Tuning a nanobody against a DUF3892 protein

The target is a DUF3892 domain-containing protein from Microbacteriaceae, possibly just one domain of it: MADYAVTGVTKDDDGDIVEVCGPWGKVSLVTAVQLLRIGSTFYVPLKNNRRADITEVRGTNRPYLRTNWDGTTKNNLEELDPC

The starting binder is a 126-residue nanobody: QVQLQESGGGLVQAGGSLRLSCAASGGTSSIYLMAWFRQAPGKAREFAAGIIYEDSFLDYEDSVKGRFTISRDNAKNTMYLQMNSLKPEDTAVYYCAAYASTTGNLDDLLNVEIYWGKGTQVTVSS

In silico complex, binder last:
């Protein structure tokens, strides 16, 4: 499976993530969810060669992405630099 | 309802090539992603290659990257997998999959269906 490092995000006017990007390029949130569903993986690189894996969360209206690195509600995606 | 028909499988010697086709019919305007999966004997079905319609993004499993090329012909609603430099470990049943919106809204990721073909056998002899 392809494994995509995410180093940036694009947010809309409401602060919602609409794109993710890394050394491999840039894709829309919709495309990222589609890639996750076919088995590709995305992650946020962390210090000391650690990583926070990104998962799809299916909300009531639309899916979104979040990280799972520390068992908190923190979403490392939200703190990334702009694409 | 989307229906998928694979073709192009067969027996080929290592180093050879095959081209698989997957013709889609039915509610094809609702398809947003098509992919090839493969299942070797005694193993789980696994992703090989996919094409995302929105961005025309091509995704490949690492073991086939550089050897396999996925493409599509929108006019014929047909996806292709060109398989070059085939190896015995590529031997599997190859399945076409189509991911479609059940509401017709291609951005609606909550209302989706996955359709599968019956599979086509690819055998690569050493």
């Amino acid at each position: 499976m392809a494994d995509y490092a995410v180093t940036g995000v694009t947010k809309d006017d409401d602060g919602d993530i609409v794109e993710v990007c890394g050394p491999w390029g840039k894709v829309s949130l919709v495309t990222a969810v589609q890639l996750l569903r076919i088995g590709s993986t995305f992650y946020v690189p962390l210090k000391n060669n650690r990583r926070a894996d990104i998962t799809e969360v299916r909300g009531t209206n639309r899916p979104y992405l979040r990280t799972n690195w520390d068992g908190t509600t923190k979403n490392n995606l939200e703190e990334l630099d702009p694409c | 309802q989307v229906q998928l028909q694979e073709s192009g499988g067969g027996l080929v010697q290592a180093g050879g090539s095959l081209r698989l086709s997957c013709a889609a019919s039915g509610g094809t305007s609702s398809i947003y992603l098509m992919a090839w999966f493969r299942q070797a004997p005694g193993k789980a079905r696994e992703f090989a290659a996919g094409i995302i319609y929105e961005d025309s993004f091509l995704d490949y499993e690492d073991s086939v990257k550089g050897r396999f090329t996925i493409s599509r012909d929108n006019a014929k609603n047909t996806m292709y997998l060109q398989m070059n430099s085939l190896k015995p470990e590529d031997t599997a049943v190859y399945y076409c999959a189509a991911y479609a919106s059940t509401t017709g809204n291609l951005d609606d990721l909550l209302n989706v269906e996955i359709y599968w073909g019956k599979g086509t056998q690819v055998t690569v002899s050493s």

The site centres on a helical stretch of the target that presents V30, T31, V33, Q34, L35, R37 and I38. Around it lie Y4, V27, S28 and P63 on strands, and M1, A2, W24 and S40 on loops. The nanobody meets this surface with all three CDR loops and part of its framework.

Residues are numbered sequentially along each chain, not by an antibody scheme. Every edit is to the nanobody, and each mutant is compared with the parent, the best design up to that point. All the structures and outcomes here are computed, and none is measured.

Q: What do I52→E and D59→R do together in CDR2?

A: The mutant ranks far worse. In the parent, I52 rests against the target's T31, Q34 and L35, while D59 hydrogen-bonds to target Y4 and S40 and touches L35. The mutant cannot be placed reliably. A charge beside a leucine and a long cation in place of a hydrogen-bond acceptor are both plausible costs, but their shares cannot be separated.

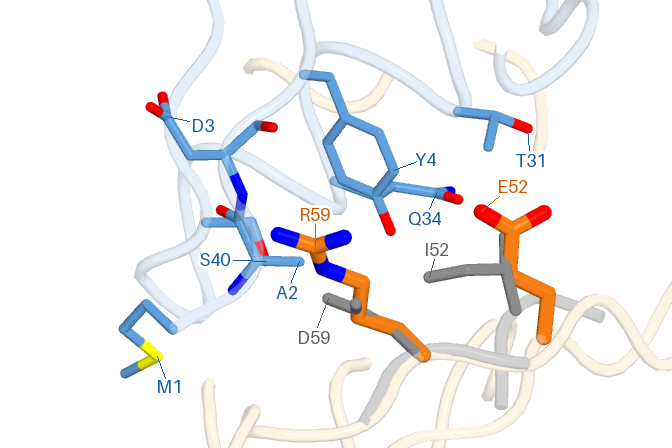
I52→E and D59→R laid onto the parent's pose near target Y4, T31, Q34 and S40, with old side chains gray, new ones orange and the target blue. Dashes in these pictures mark polar contacts in a single prediction; the description keeps to bonds found in a majority of the models.

Q: How about D55→W with F57→Y, in the same loop?

A: This pair is expected to hurt. The parent's D55 hydrogen-bonds to target T31, and its F57 lies against target Y4, V27 and L35. Tryptophan removes the carboxylate, and tyrosine brings a hydroxyl to a mostly nonpolar patch. Either could matter, and the mutant's pose is too uncertain to tell.

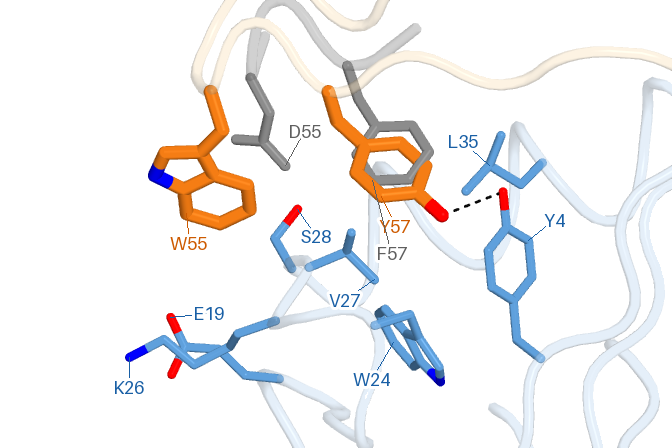
D55→W and F57→Y with target Y4, W24, V27, S28 and L35.

Q: What happens with D55→I alone?

A: It comes out behind in the prediction, with no dependable binding pose. Isoleucine has no side-chain oxygen to accept a hydrogen bond from target T31, which suggests that the aspartate contributes more through that bond than through simple contact.

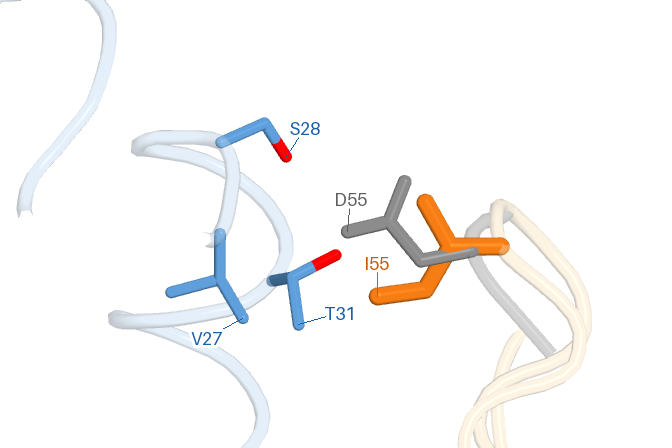
D55→I laid onto the parent's pose beside target V27, S28 and T31.

Q: And I52→N combined with D59→W?

A: The combination ranks far worse and yields no trustworthy pose. Asparagine puts a polar amide where isoleucine meets target L35, and tryptophan cannot reproduce the aspartate's bonds to target Y4 and S40. With both positions changed again, neither can take the blame alone.

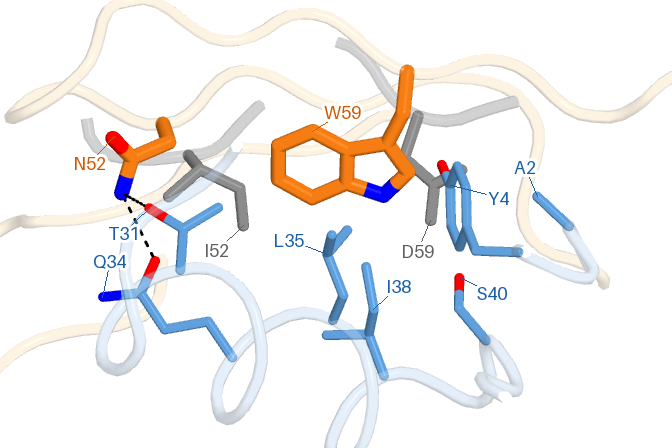
I52→N and D59→W among target Y4, T31, Q34, L35 and S40.

Q: What does the single edit I52→Y do?

A: It is expected to hurt. Tyrosine replaces the isoleucine's contact with target T31, Q34 and L35 with a ring carrying a polar tip. That hydroxyl may be hard to satisfy against the helix, though the pose is too doubtful to confirm it.

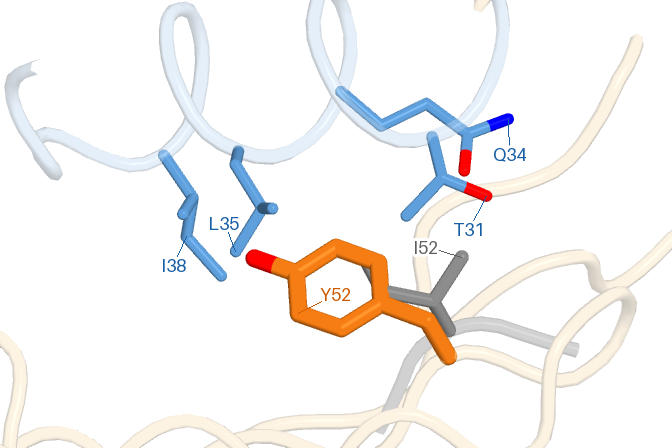
I52→Y facing target T31, Q34, L35 and I38.

Q: In CDR3, what follows from Y99→G?

A: The design ranks worse. The parent's Y99 leans on target I38, as do its L33 and framework F47. Glycine removes part of that hydrophobic cover and may also loosen the loop. No well-defined complex emerges to distinguish these effects.

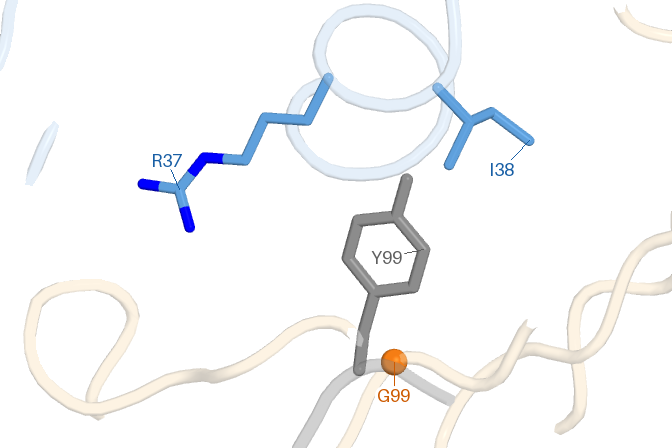
Y99→G beside target R37 and I38.

Q: What about I52→E with the CDR3 edit L110→I?

A: This mutant comes out far behind in the prediction, and its placement is unresolved. The parent's L110 only grazes the target from R58 to N61, and isoleucine is a similar side chain. Suspicion therefore leans toward the glutamate facing the target helix, although neither edit is tested alone.

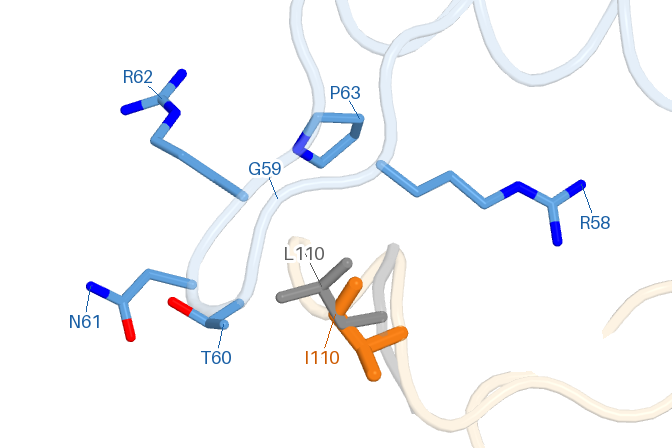
L110→I beside the target segment from R58 to P63.

Q: How does L110→D fare by itself?

A: It ranks about level with the parent, which stays. The aspartate turns a glancing contact into salt bridges with target R37 and R58. Meanwhile, binder L33 loses touch with target Q34, and binder L109 with target P63. Those losses may offset the new charge pairs.

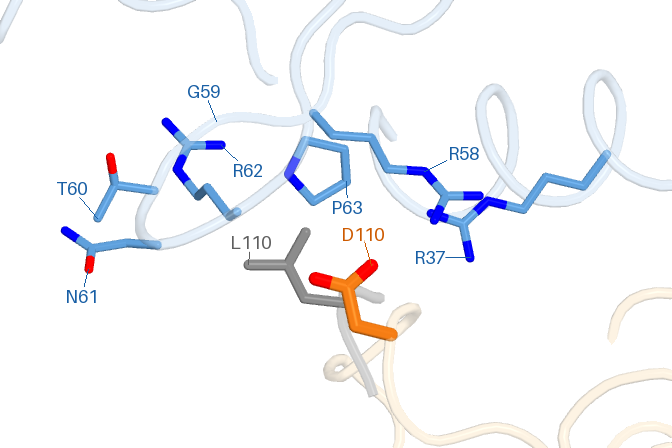
L110→D with target R37 and the segment from R58 to P63.

Q: Back in CDR2, what is the effect of F57→L?

A: The edit is expected to hurt, and the mutant has no convincing pose. Leucine is still hydrophobic, but it lacks the broad, flat face that phenylalanine spreads across target Y4, V27 and L35. Shape seems to matter here as well as greasiness.

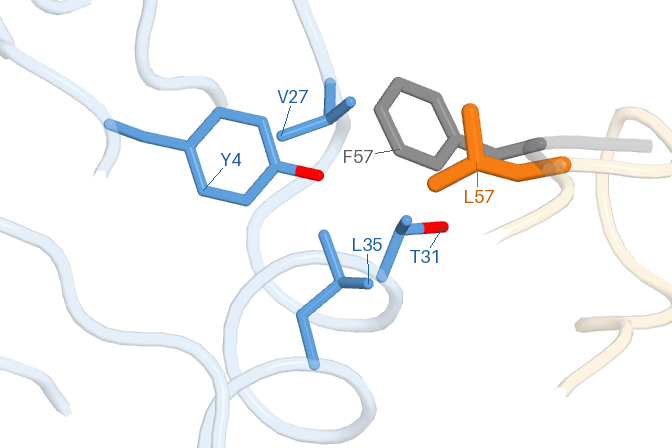
F57→L among target Y4, V27, T31 and L35.

Q: What does Y32→S do in CDR1?

A: It comes out ahead in the prediction and becomes the new parent. The tyrosine simply rests against target Q34, whereas the serine hydrogen-bonds to it. Binder L109 also gains contact with Q34. A small hydroxyl appears to suit the glutamine's amide better than a bulky ring does.

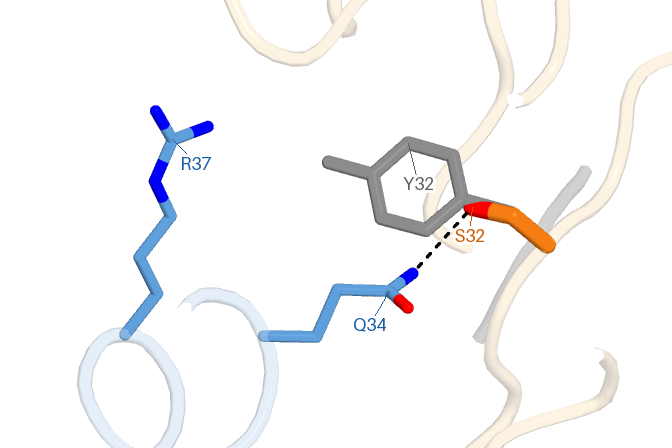
Y32→S next to target Q34 and R37.

Q: With S32 carried forward, what does D55→E do?

A: The ranking is essentially unchanged, so the parent is kept. In this parent, D55 hydrogen-bonds to target T31 and to both the backbone and side chain of target S28. The longer glutamate keeps the T31 and backbone bonds but misses the S28 side chain, and binder E54 slips off target V30. Retaining a carboxylate seems sufficient in this setting.

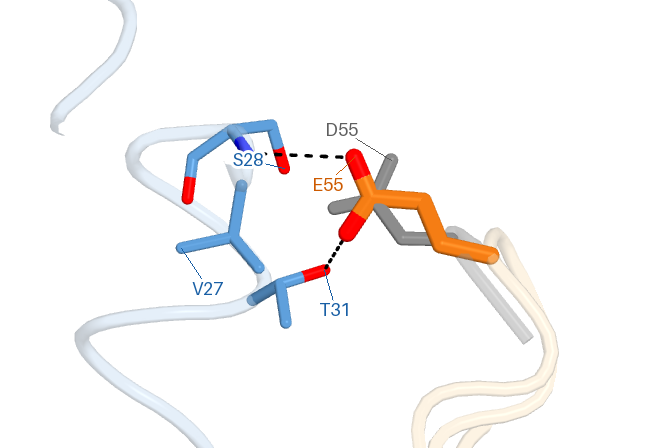
D55→E with target V27, S28 and T31.

Q: And D107→Y, in CDR3?

A: It makes no real difference to the prediction and is not carried forward. The aspartate sits against target V30, while the tyrosine only brushes it. A ring might look like a natural partner for valine, but this one adds no close contact.

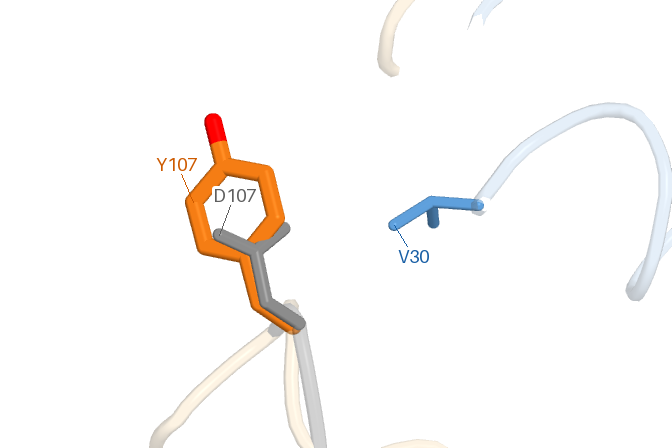
D107→Y near target V30.

Q: What comes of L33→F in CDR1?

A: The mutant ranks far worse. The parent's leucine fits against target Q34 and I38, and with phenylalanine the complex can no longer be modelled with confidence. Both side chains are hydrophobic, so the likelier trouble is a larger, stiffer group crowding the helix.

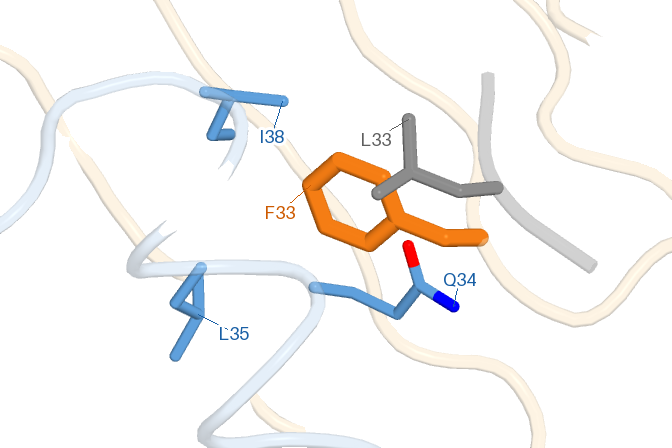
L33→F facing target Q34, L35 and I38.

Q: What happens when E54→V in CDR2 joins L110→D?

A: The pair is expected to help, and both edits enter the parent. E54 gives up a hydrogen bond to target S28 and contact with V30, and the valine only skims that area. At position 110, contact with target N61 and P63 gives way to a salt bridge with R37. Binder L33, D55 and L109 also lose close contact with target Q34, T31 and P63, respectively.

These contacts do not readily explain the gain. L110→D alone was neutral, which hints at a role for the valine, but that was on a different parent and E54→V is never isolated.

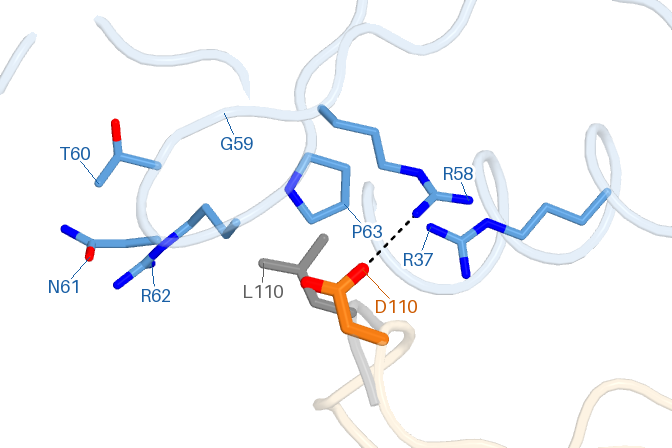
L110→D alongside target R37 and the segment from R58 to P63.

Q: On a parent with S32, V54 and D110, how does F57→Y do alone?

A: It comes out far behind in the prediction. The phenylalanine contacts target Y4, W24, V27, T31 and L35. Tyrosine adds a hydrogen bond to Y4 but loses W24. Binder D59 also loses its close fit to Y4, and D110 its salt bridge, although L33 and L109 recover target Q34 and P63. The hydroxyl may unsettle a snug nonpolar fit by more than its new bond repays.

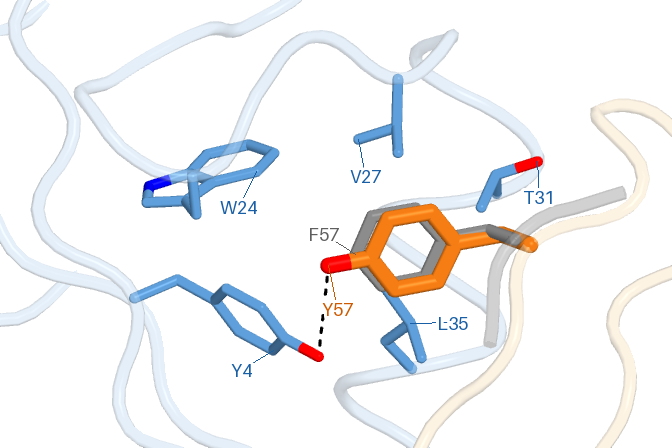
F57→Y among target Y4, W24, V27, T31 and L35.

Q: What about I52→F in CDR2?

A: It ranks far better and takes over as the parent. Phenylalanine meets the same target residues as isoleucine: T31, Q34 and L35. Nearby, binder D55 settles against target V27 and S28, while binder L33 loses target I38. The ring probably covers the helix more fully. The earlier tyrosine's poor showing may then reflect its hydroxyl, though the parents differ too.

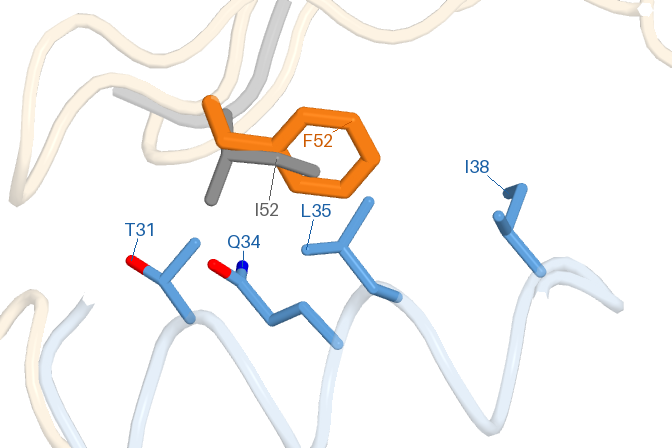
I52→F against target T31, Q34, L35 and I38.

Q: With F52 in place, what does D55→E do?

A: Here it is expected to hurt badly, so the aspartate stays. Glutamate keeps the hydrogen bonds to target S28 and T31 and the contact with V27. It even fits closer to T31, and binder L33 regains target Q34. The contacts do not explain the drop, but an edit that is neutral on one parent can evidently be costly on another.

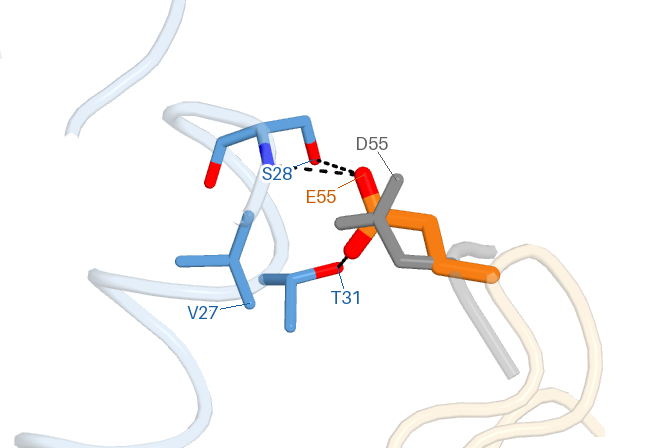
D55→E beside target V27, S28 and T31.

The best design overall carries Y32→S, I52→F, E54→V and L110→D. It ranks far better than the start, and its interface is predicted with confidence.

Its sequence is: QVQLQESGGGLVQAGGSLRLSCAASGGTSSISLMAWFRQAPGKAREFAAGIFYVDSFLDYEDSVKGRFTISRDNAKNTMYLQMNSLKPEDTAVYYCAAYASTTGNLDDLDNVEIYWGKGTQVTVSS

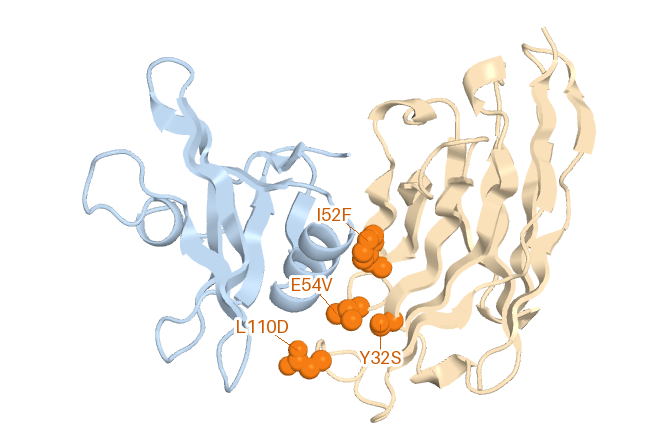
The whole final complex, with the target pale blue, the binder pale orange and side chains that differ from the start shown as orange spheres.

So what does this target want? The predictions favor a hydrophobic core built on CDR2, with phenylalanine at binder position 52 against target T31, Q34 and L35, and another at 57 against Y4, W24, V27 and L35. Binder F37, F47 and Y99 cover target I38. Binder L109 spans target V30, V33, Q34 and P63, and its backbone hydrogen-bonds to R37.

Around that core, they favor short polar side chains on the binder: S32 for target Q34, D55 for S28 and T31, and D59 for Y4 and S40, though position 59 is only ever changed in pairs. V54 and D110 are favored together, but neither is among the final design's main contacts.

They disfavor tyrosine at binder position 52 or 57, leucine at 57, phenylalanine at 33 and glycine at 99. Every mutant with a charged or polar residue at 52 falls behind, mostly with a second edit present. At 55, they favor keeping the aspartate, since isoleucine is expected to hurt and even glutamate ranks far worse in the final design.